Biochemist: The target is a VRR-NUC domain-containing protein from Bacteroidales, possibly just one domain of it, and the binder is a 65-residue minibinder.

Target sequence: MKRDEDHIQETCVRWYRLVHRDKMITSFPAGYVFGGDATKRAILGKRMKDMGYMKGVPDLFIPHANRFYHGMFIEMKTPKGRLSPEQKESIRRLESENYKCTVCRSLDEFMKAVNEYMDAI

Starting binder: DNNDPAVKKVLAAQTAKLFKALFGNPELLKKAKENMKEMSVKELKEALSVFSRAYARMVKKELGQ

Computed backbone of the complex, before any changes:
């Protein structure tokens, strides 16, 4: 089942890959579900943590430094979406390490934020 | 599913139209068109699919508001 955030993110990533073909972008899957009951989902969640996945990491990462930051993390949200406590903490930690963190709620916000970041390379 | 230049030209033209409608930036459109020359038929079809669905969502939202 796709959420509104998933549709926006899919479009944003395709835009990025078309416009910035020589640059990398990666996502961190959260809440991925292989069928089954709640017990199996809990086991998968623990396994992901054991493999090093961290709750609250932003949805997208652009691993390219610019003149000001070591890289850019982007959290995709619907217009009404709120940051979880884990997301707020992850953003705070990333910003303290001099990464750019931006919350984007639309294609336009994503495009503007990425273009501004890339212009400072 | 072939790399026929005529098929690529049609797919790239359609993808560029959707890109313009969704994003509207002439400089980025020019860059996107240049980059499309390096794309396979498969890549162009994938971009077209994603942008077509995004455009449909944009139109639906405007009509439903």
């Amino acid at each position: 089942m796709k959420r509104d955030e998933d549709h926006i993110q899919e479009t944003c990533v395709r835009w990025y890959r078309l416009v910035h073909r020589d640059k990398m972008i990666t996502s961190f899957p959260a809440g991925y579900v292989f069928g089954g009951d709640a017990t199996k989902r809990a086991i998968l969640g623990k396994r992901m943590k054991d493999m090093g996945y961290m709750k609250g990491v932003p949805d997208l990462f652009i691993p390219h430094a610019n003149r000001f930051y070591h890289g850019m993390f982007i959290e995709m949200k619907t217009p009404k979406g709120r940051l979880s406590p884990e997301q707020k903490e992850s953003i705070r930690r990333l910003e303290s390490e001099n990464y750019k963190c931006t919350v984007c709620r639309s294609l336009d916000e994503f495009m503007k934020a990425v273009n501004e970041y890339m212009d400072a390379i | 599913d072939n790399n026929d230049p005529a098929v690529k030209k049609v797919l790239a033209a359609q993808t560029a139209k959707l890109f313009k409608a969704l994003f509207g930036n002439p400089e980025l459109l020019k860059k996107a068109k240049e980059n499309m020359k390096e794309m396979s038929v498969k890549e162009l079809k994938e971009a077209l699919s994603v942008f077509s669905r995004a455009y449909a969502r944009m139109v639906k939202k405007e009509l439903g508001q």

Where do they meet?

Structural biologist: On a mostly helical face of the target. Its Trp15, Leu18, Val19, Leu107 and Met111 form a hydrophobic patch, covered largely by binder helices 1 and 2. Binder helix 3 follows a more polar strip, made of target His7, Glu10, Thr11, Arg14 and the loop residue Arg21. All the structures and binding changes here are computed, not measured.

Biochemist: The first design changes Phe23 to Lys, Glu27 to Lys and Leu28 to Asn. Phe23 and Leu28 lie against target Trp15 and Met111, Phe23 also reaches target Leu107, and Glu27 has no lasting contact. Do these mutations weaken binding?

Structural biologist: No, predicted binding looks unaffected, so the start remains the parent, the design we build on. Lys23 only grazes the target, but binder Leu22 meets target Leu107. Lys27 pairs with target Asp119, and Asn28 hydrogen-bonds to target Asn115. Gains and losses may cancel.

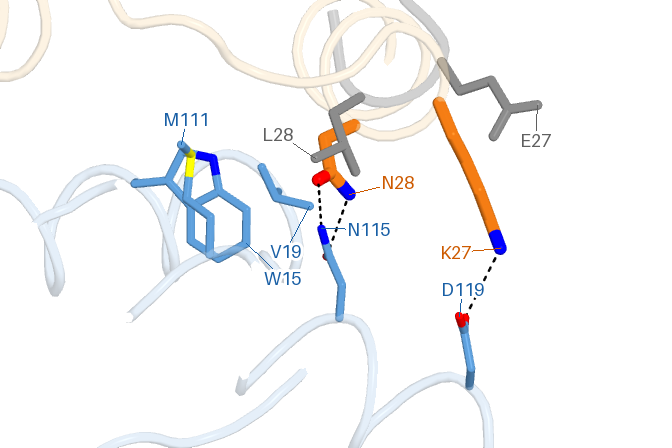
Leu28 to Asn and Glu27 to Lys, with old side chains gray, new ones orange, and target Trp15, Val19, Met111, Asn115 and Asp119 blue. Only one of the repeated predictions is pictured each time, with dashes for its possible hydrogen bonds; some don't hold up in repeat predictions, and the text doesn't count them.

Biochemist: In helix 3, Glu43 forms a salt bridge with target Arg21, and Ala54 rests on target Thr11. Do Glu43 to Asp and Ala54 to Glu weaken the interaction?

Structural biologist: Yes, the modelled interaction weakens. The shorter Asp43 loses the bridge, while Glu54 brings a charge against target Thr11 and the nonpolar Leu107. Either could be costly.

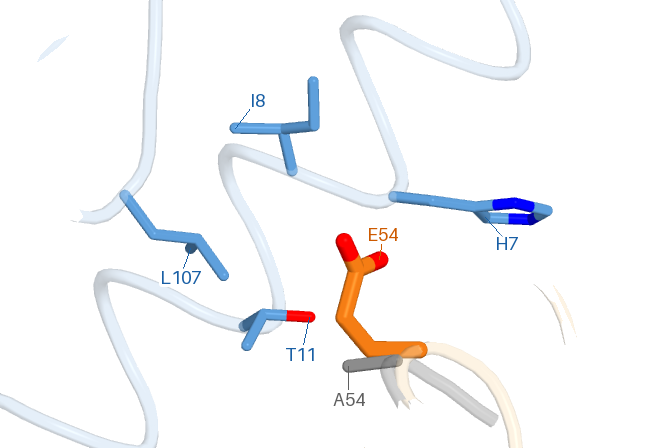
Ala54 to Glu, with target His7, Ile8, Thr11 and Leu107.

Biochemist: Next come Leu28 to His, Ala47 to Thr and Val50 to Ile. Leu28 sits on the hydrophobic patch, Ala47 on target Arg14, and Val50 across target Glu10, Thr11 and Arg14. Should I prioritize this design?

Structural biologist: Yes, predicted binding rises, and it becomes the parent. His28 lies on target Trp15 and Val19, Thr47 adds a hydrogen bond to target Arg14, and Ile50 covers valine's partners with a little more bulk. Any of them could contribute.

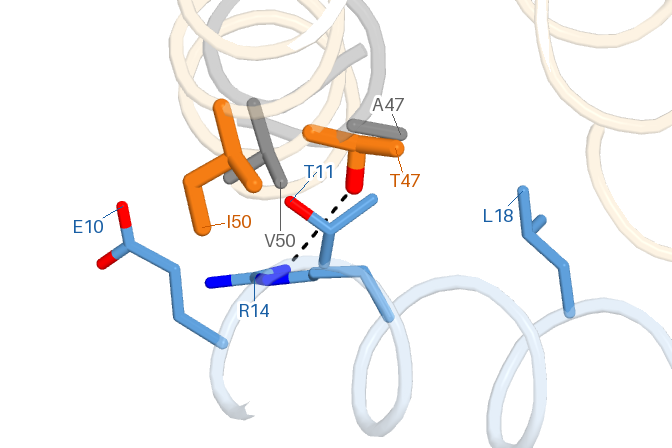
Val50 to Ile and Ala47 to Thr, with target Glu10, Thr11, Arg14 and Leu18.

Biochemist: Binder Phe23 now touches target Thr11, Trp15, Leu107 and Met111, and His28 touches target Trp15 and Val19. Will the target be bound less tightly after Phe23 to Trp and His28 to Trp?

Structural biologist: Yes, less tightly in the prediction. Trp23 keeps the same partners, but Trp28 leaves target Trp15 for His20 and Asn115, and binder Met39 loses target Leu18. The larger rings may disturb the fit.

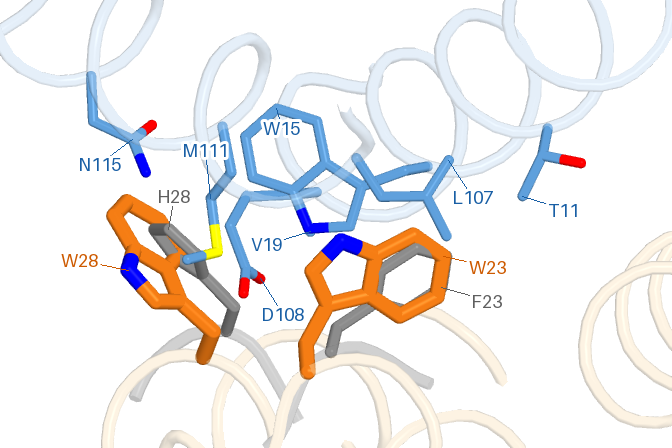
Phe23 to Trp and His28 to Trp, with target Trp15, Val19, Leu107, Met111 and Asn115.

Biochemist: Binder Val10, in helix 1, makes no regular contact, and His28 still lies on target Trp15 and Val19. Do Val10 to Glu and His28 to Asn weaken binding?

Structural biologist: No, they are predicted to strengthen it, and both pass into the new parent. Asn28 keeps that packing and hydrogen-bonds to target Asn115, so a small amide seems to suit the rim of the patch. The binder's Glu10 stays off the target, though an indirect contribution remains possible.

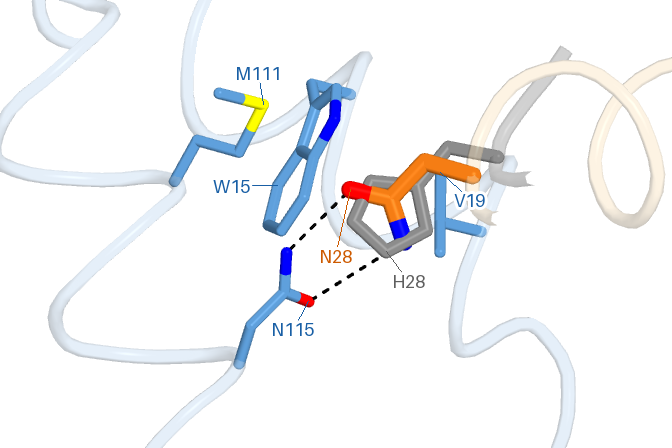
His28 to Asn, with target Trp15, Val19, Met111 and Asn115.

Biochemist: Take Asp4 to Ser, Phe23 to Lys and Glu62 to Ala. Only Phe23 engages the target, at its Trp15, Leu107 and Met111. Does the interaction weaken?

Structural biologist: No, the computed interaction is essentially unaffected, and the parent stays. Lys23 merely brushes target Asp108 and Met111. However, binder Leu22 settles on target Leu107 and binder Phe51 on target Trp15, perhaps making up for the missing ring.

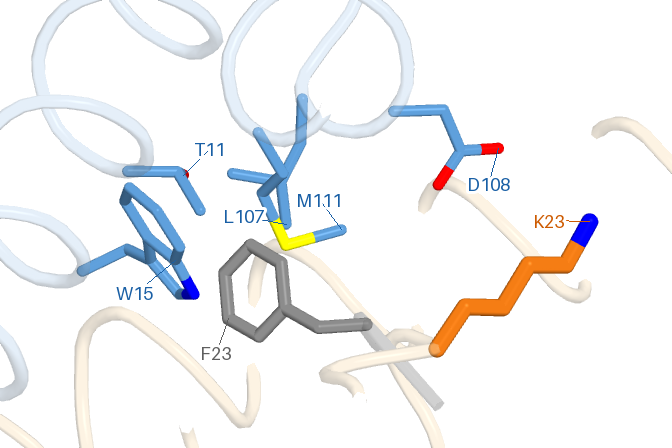
Phe23 to Lys, with target Trp15, Leu107, Asp108 and Met111.

Biochemist: What about Asn28 to Tyr, Asn35 to Trp and Met39 to Gln? Asn28 bonds to target Asn115, Asn35 bonds to the backbone of target Leu18, and Met39 leans on that leucine. Is this one to prioritize?

Structural biologist: No, predicted binding falls sharply. No reliable bound arrangement emerges, so I cannot describe new contacts. Replacing small hydrogen-bonding amides with bulky rings may crowd helix 2 off the target.

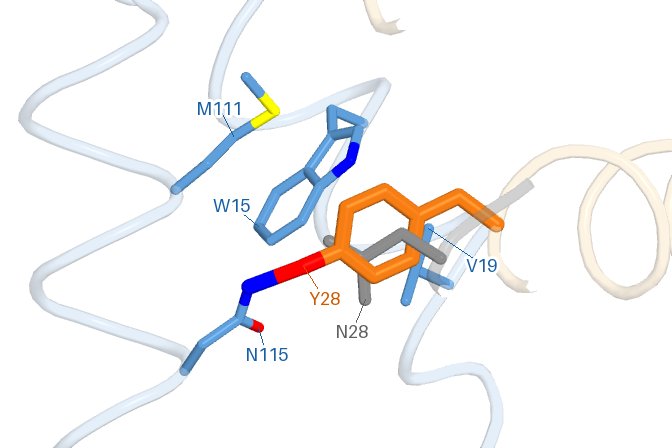
Asn28 to Tyr, with target Trp15, Val19, Met111 and Asn115.

Biochemist: In the binder's loops, Asn25 touches target Met111, while Ser40 has no stable partner. Will the target be held less tightly after Asn25 to Gln and Ser40 to Pro?

Structural biologist: Yes, a looser hold is expected. Gln25 gains a hydrogen bond to target Trp15 and Pro40 skims target Arg21, but binder Asn28 loses its bond to target Asn115. The longer amide or the rigid proline may shift helix 2.

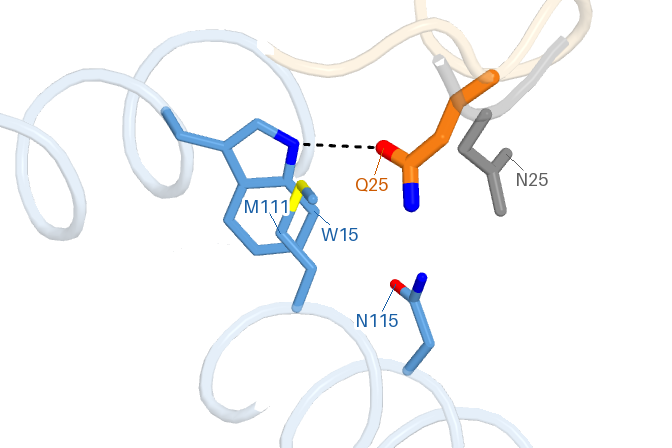
Asn25 to Gln, with target Trp15, Met111 and Asn115.

Biochemist: Binder Phe19 covers target Trp15, Leu18 and Val19, Phe23 covers the adjoining patch, and Lys31 just reaches target Leu18 and Val19. Do Phe19 to His, Phe23 to Lys and Lys31 to Glu weaken binding?

Structural biologist: Yes, greatly in the prediction, leaving no trustworthy complex. Since Lys23 is tolerated in other designs, I suspect the polar histidine at the heart of the hydrophobic patch. Glu31, or losing both phenylalanines together, could also matter.

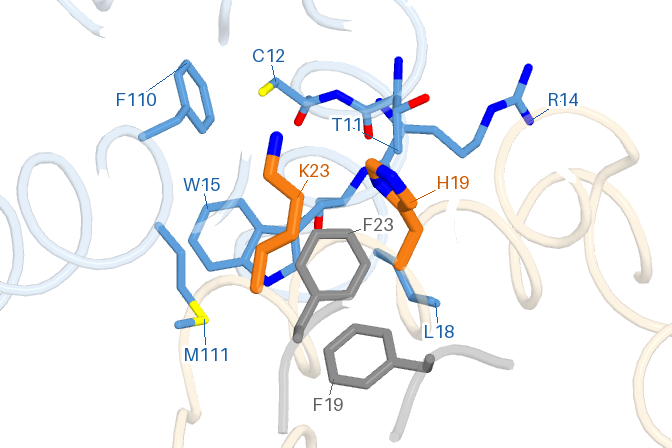
Phe23 to Lys and Phe19 to His, laid onto the parent's pose, with target Thr11, Trp15, Leu18 and Met111.

Biochemist: Consider Asn28 to Met, Glu46 to Lys and Ile50 to Asp. Asn28 bonds to target Asn115, Glu46 pairs with target Arg14, and Ile50 spans target Glu10, Thr11 and Arg14. Should I prioritize making this?

Structural biologist: No, expected binding drops steeply. Met28 touches only target Val19, Asp50 puts a negative charge beside target Glu10, and target Arg14 loses both the salt bridge and its bond to binder Thr47. Repulsion and lost polar contacts probably add up.

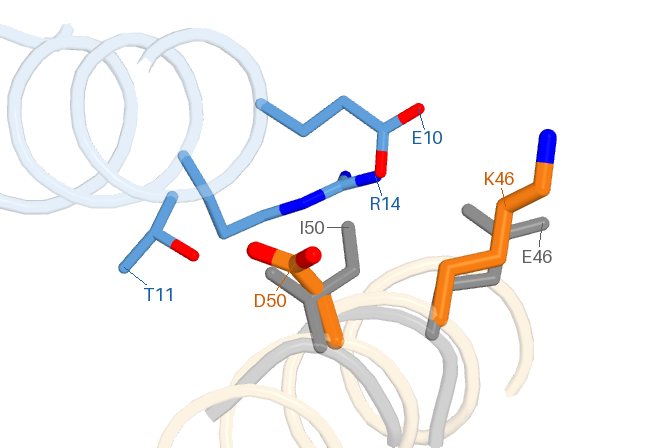
Ile50 to Asp and Glu46 to Lys, with target Glu10, Thr11 and Arg14.

Biochemist: The parent has Phe23 on the hydrophobic patch and Ile50 on the polar strip. Will the target be bound less tightly after Phe23 to Met and Ile50 to Tyr?

Structural biologist: Yes, far less tightly as modelled, and the binder cannot be placed with confidence. Tyrosine may be too large for the space by target Glu10, Thr11 and Arg14, but its effect cannot be separated from methionine's.

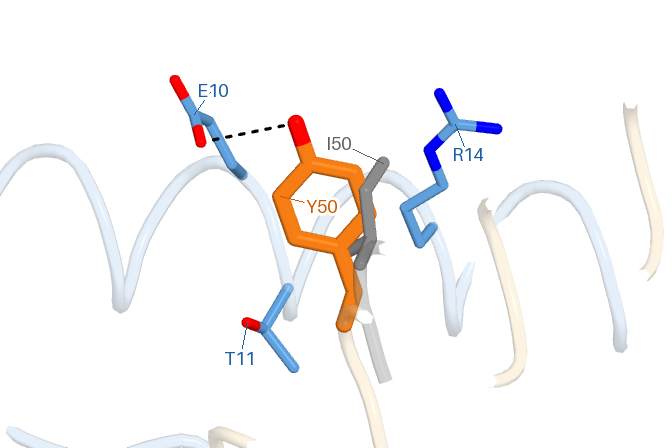
Ile50 to Tyr, with target Glu10, Thr11 and Arg14.

Biochemist: Now Phe23 to Arg, Val41 to Ala and Thr47 to Val. Phe23 meets target Trp15, Leu107 and Met111, Val41 is off the interface, and Thr47 bonds to target Arg14. Does binding weaken?

Structural biologist: No, it looks unchanged in the prediction, so the parent stands. Val47 cannot make that hydrogen bond, but Arg23 forms a salt bridge with target Asp108. Binder Leu22 and Phe51 again pick up target Leu107 and Trp15, which may offset the losses.

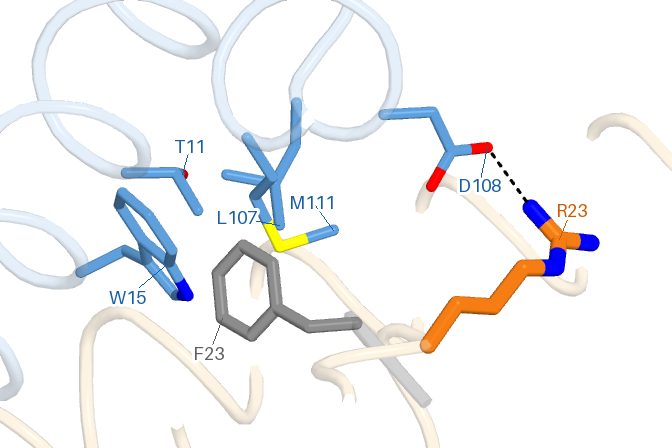
Phe23 to Arg, with target Trp15, Leu107, Asp108 and Met111.

Biochemist: Ala32, in helix 2, sits against target Leu18, with Phe23 across the patch by target Met111. Do Phe23 to Met and Ala32 to Phe weaken the interaction?

Structural biologist: Yes, the predicted interaction is much weaker, with no dependable structure to inspect. There may be no room for a ring at position 32. Still, both designs with Met23 fare badly, so it may share the blame.

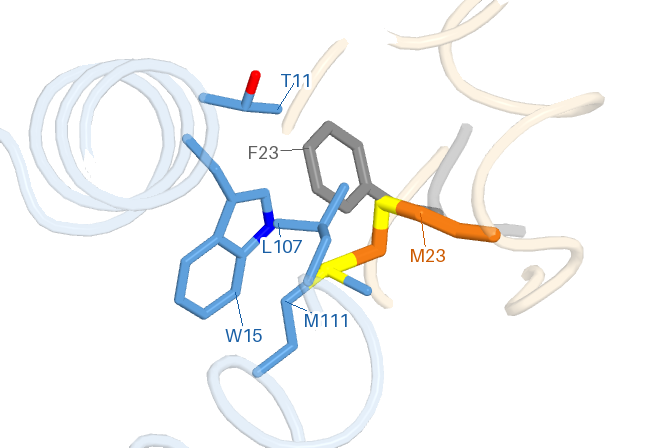
Phe23 to Met, with target Thr11, Trp15, Leu107 and Met111.

Biochemist: Neither Glu27 nor Ser40 of the binder keeps contact with the target. Should I prioritize Glu27 to Lys with Ser40 to Pro?

Structural biologist: There is no particular reason to, as computed binding is about the same. Neither new residue engages the target. Proline's harmlessness here points toward Gln25 as the trouble in the earlier loop design.

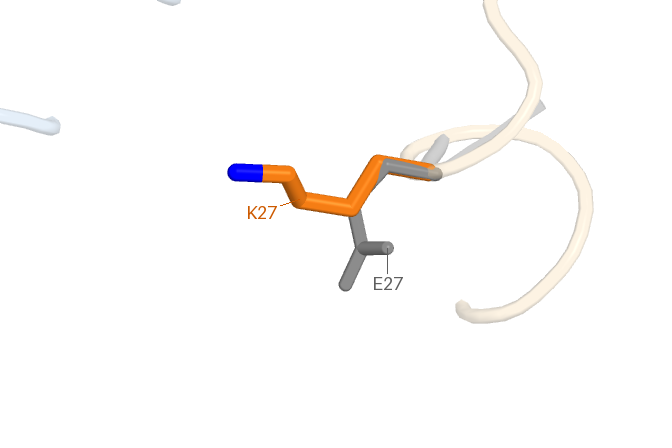
Glu27 to Lys, with no target residue near enough to draw.

Biochemist: Will the target be held less tightly after Ile50 to Val, Ala56 to Glu and Glu62 to Ala? Of these, only Ile50 contacts it, at its Glu10, Thr11 and Arg14.

Structural biologist: No, about equally tightly by prediction, and the parent is kept. Val50 has the same partners, and the other two remain off the interface. Either branched hydrophobic residue appears to fit at 50.

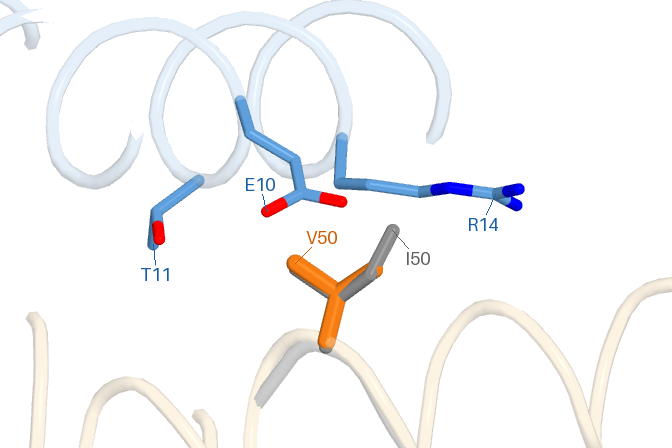
Ile50 to Val, with target Glu10, Thr11 and Arg14.

Biochemist: Binder Glu46 pairs with target Arg14, and Arg57 lies against target His7 and hydrogen-bonds to it. Do Glu46 to Arg and Arg57 to His weaken binding?

Structural biologist: No, modelled binding looks unaffected, and neither is carried forward. Arg46 sits near the like charge of target Arg14, and His57 loses target His7, which binder Arg53 now touches. The contacts do not really explain this tolerance.

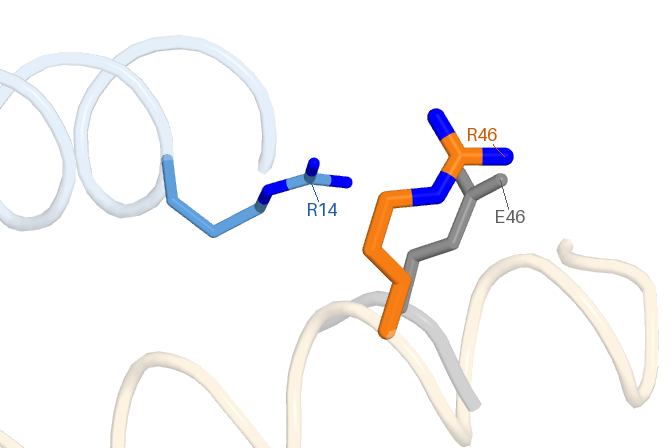
Glu46 to Arg, with target Arg14.

Biochemist: Binder Lys9 and Glu27 have no consistent target partners. Do Lys9 to Arg and Glu27 to Lys weaken the interaction?

Structural biologist: No, the predicted interaction hardly changes, and the parent stays. Arg9 remains clear of the target, and Lys27 only brushes target Asp119. Binder Leu22 reaches target Leu107, apparently to little effect.

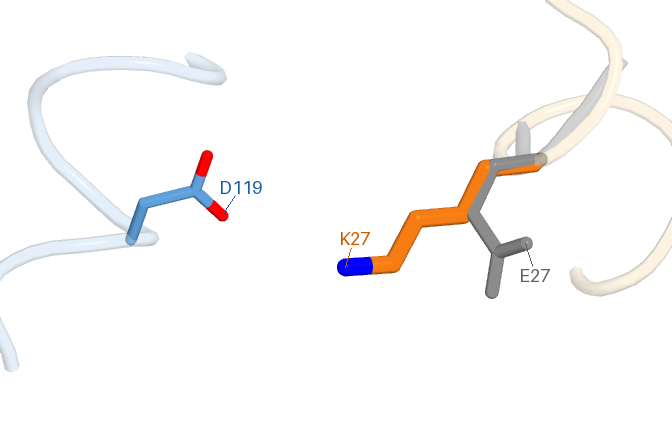
Glu27 to Lys, with target Asp119.

Biochemist: Which design comes out best overall?

Structural biologist: The fifth, which differs from the start by Val10 to Glu, Leu28 to Asn, Ala47 to Thr and Val50 to Ile. It is predicted to bind far better than the start, with a confidently modelled interface.

Its sequence is: DNNDPAVKKELAAQTAKLFKALFGNPENLKKAKENMKEMSVKELKETLSIFSRAYARMVKKELGQ

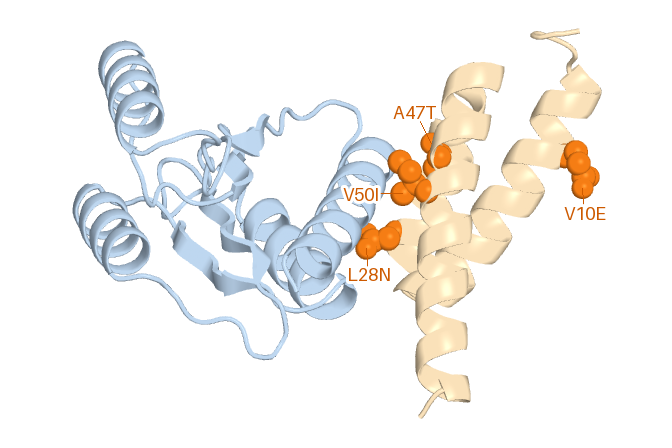
The whole final complex, with the target pale blue, the binder pale orange and side chains that differ from the start as orange spheres.

Biochemist: So what does this target want from a binder?

Structural biologist: The predictions favor hydrophobic cover for target Trp15, Leu18 and Val19, supplied by binder Phe19, Ala32, Met39 and Phe51. Binder Phe23 extends that cover, although designs with Lys or Arg there hold level when neighbours fill in. At the rim they favor small amides, with Asn28 bonding to target Asn115, Asn35 to the target backbone, and Asn25 kept in the loop. Along helix 3 they favor Ile or Val at 50, compact residues such as Thr47 and Ala54, and Glu43 within reach of target Arg21. The charged contacts from binder positions 46 and 57 seem more negotiable.

They argue against bulky rings at binder positions 28, 32, 35 and 50, acids at 50 and 54, and a polar residue at 19, and they suggest caution with Met23. Each of those mutations comes with others, so the individual warnings are inferences. The favored binder keeps the hydrophobic patch covered and makes hydrogen bonds around it with side chains small enough to preserve the fit.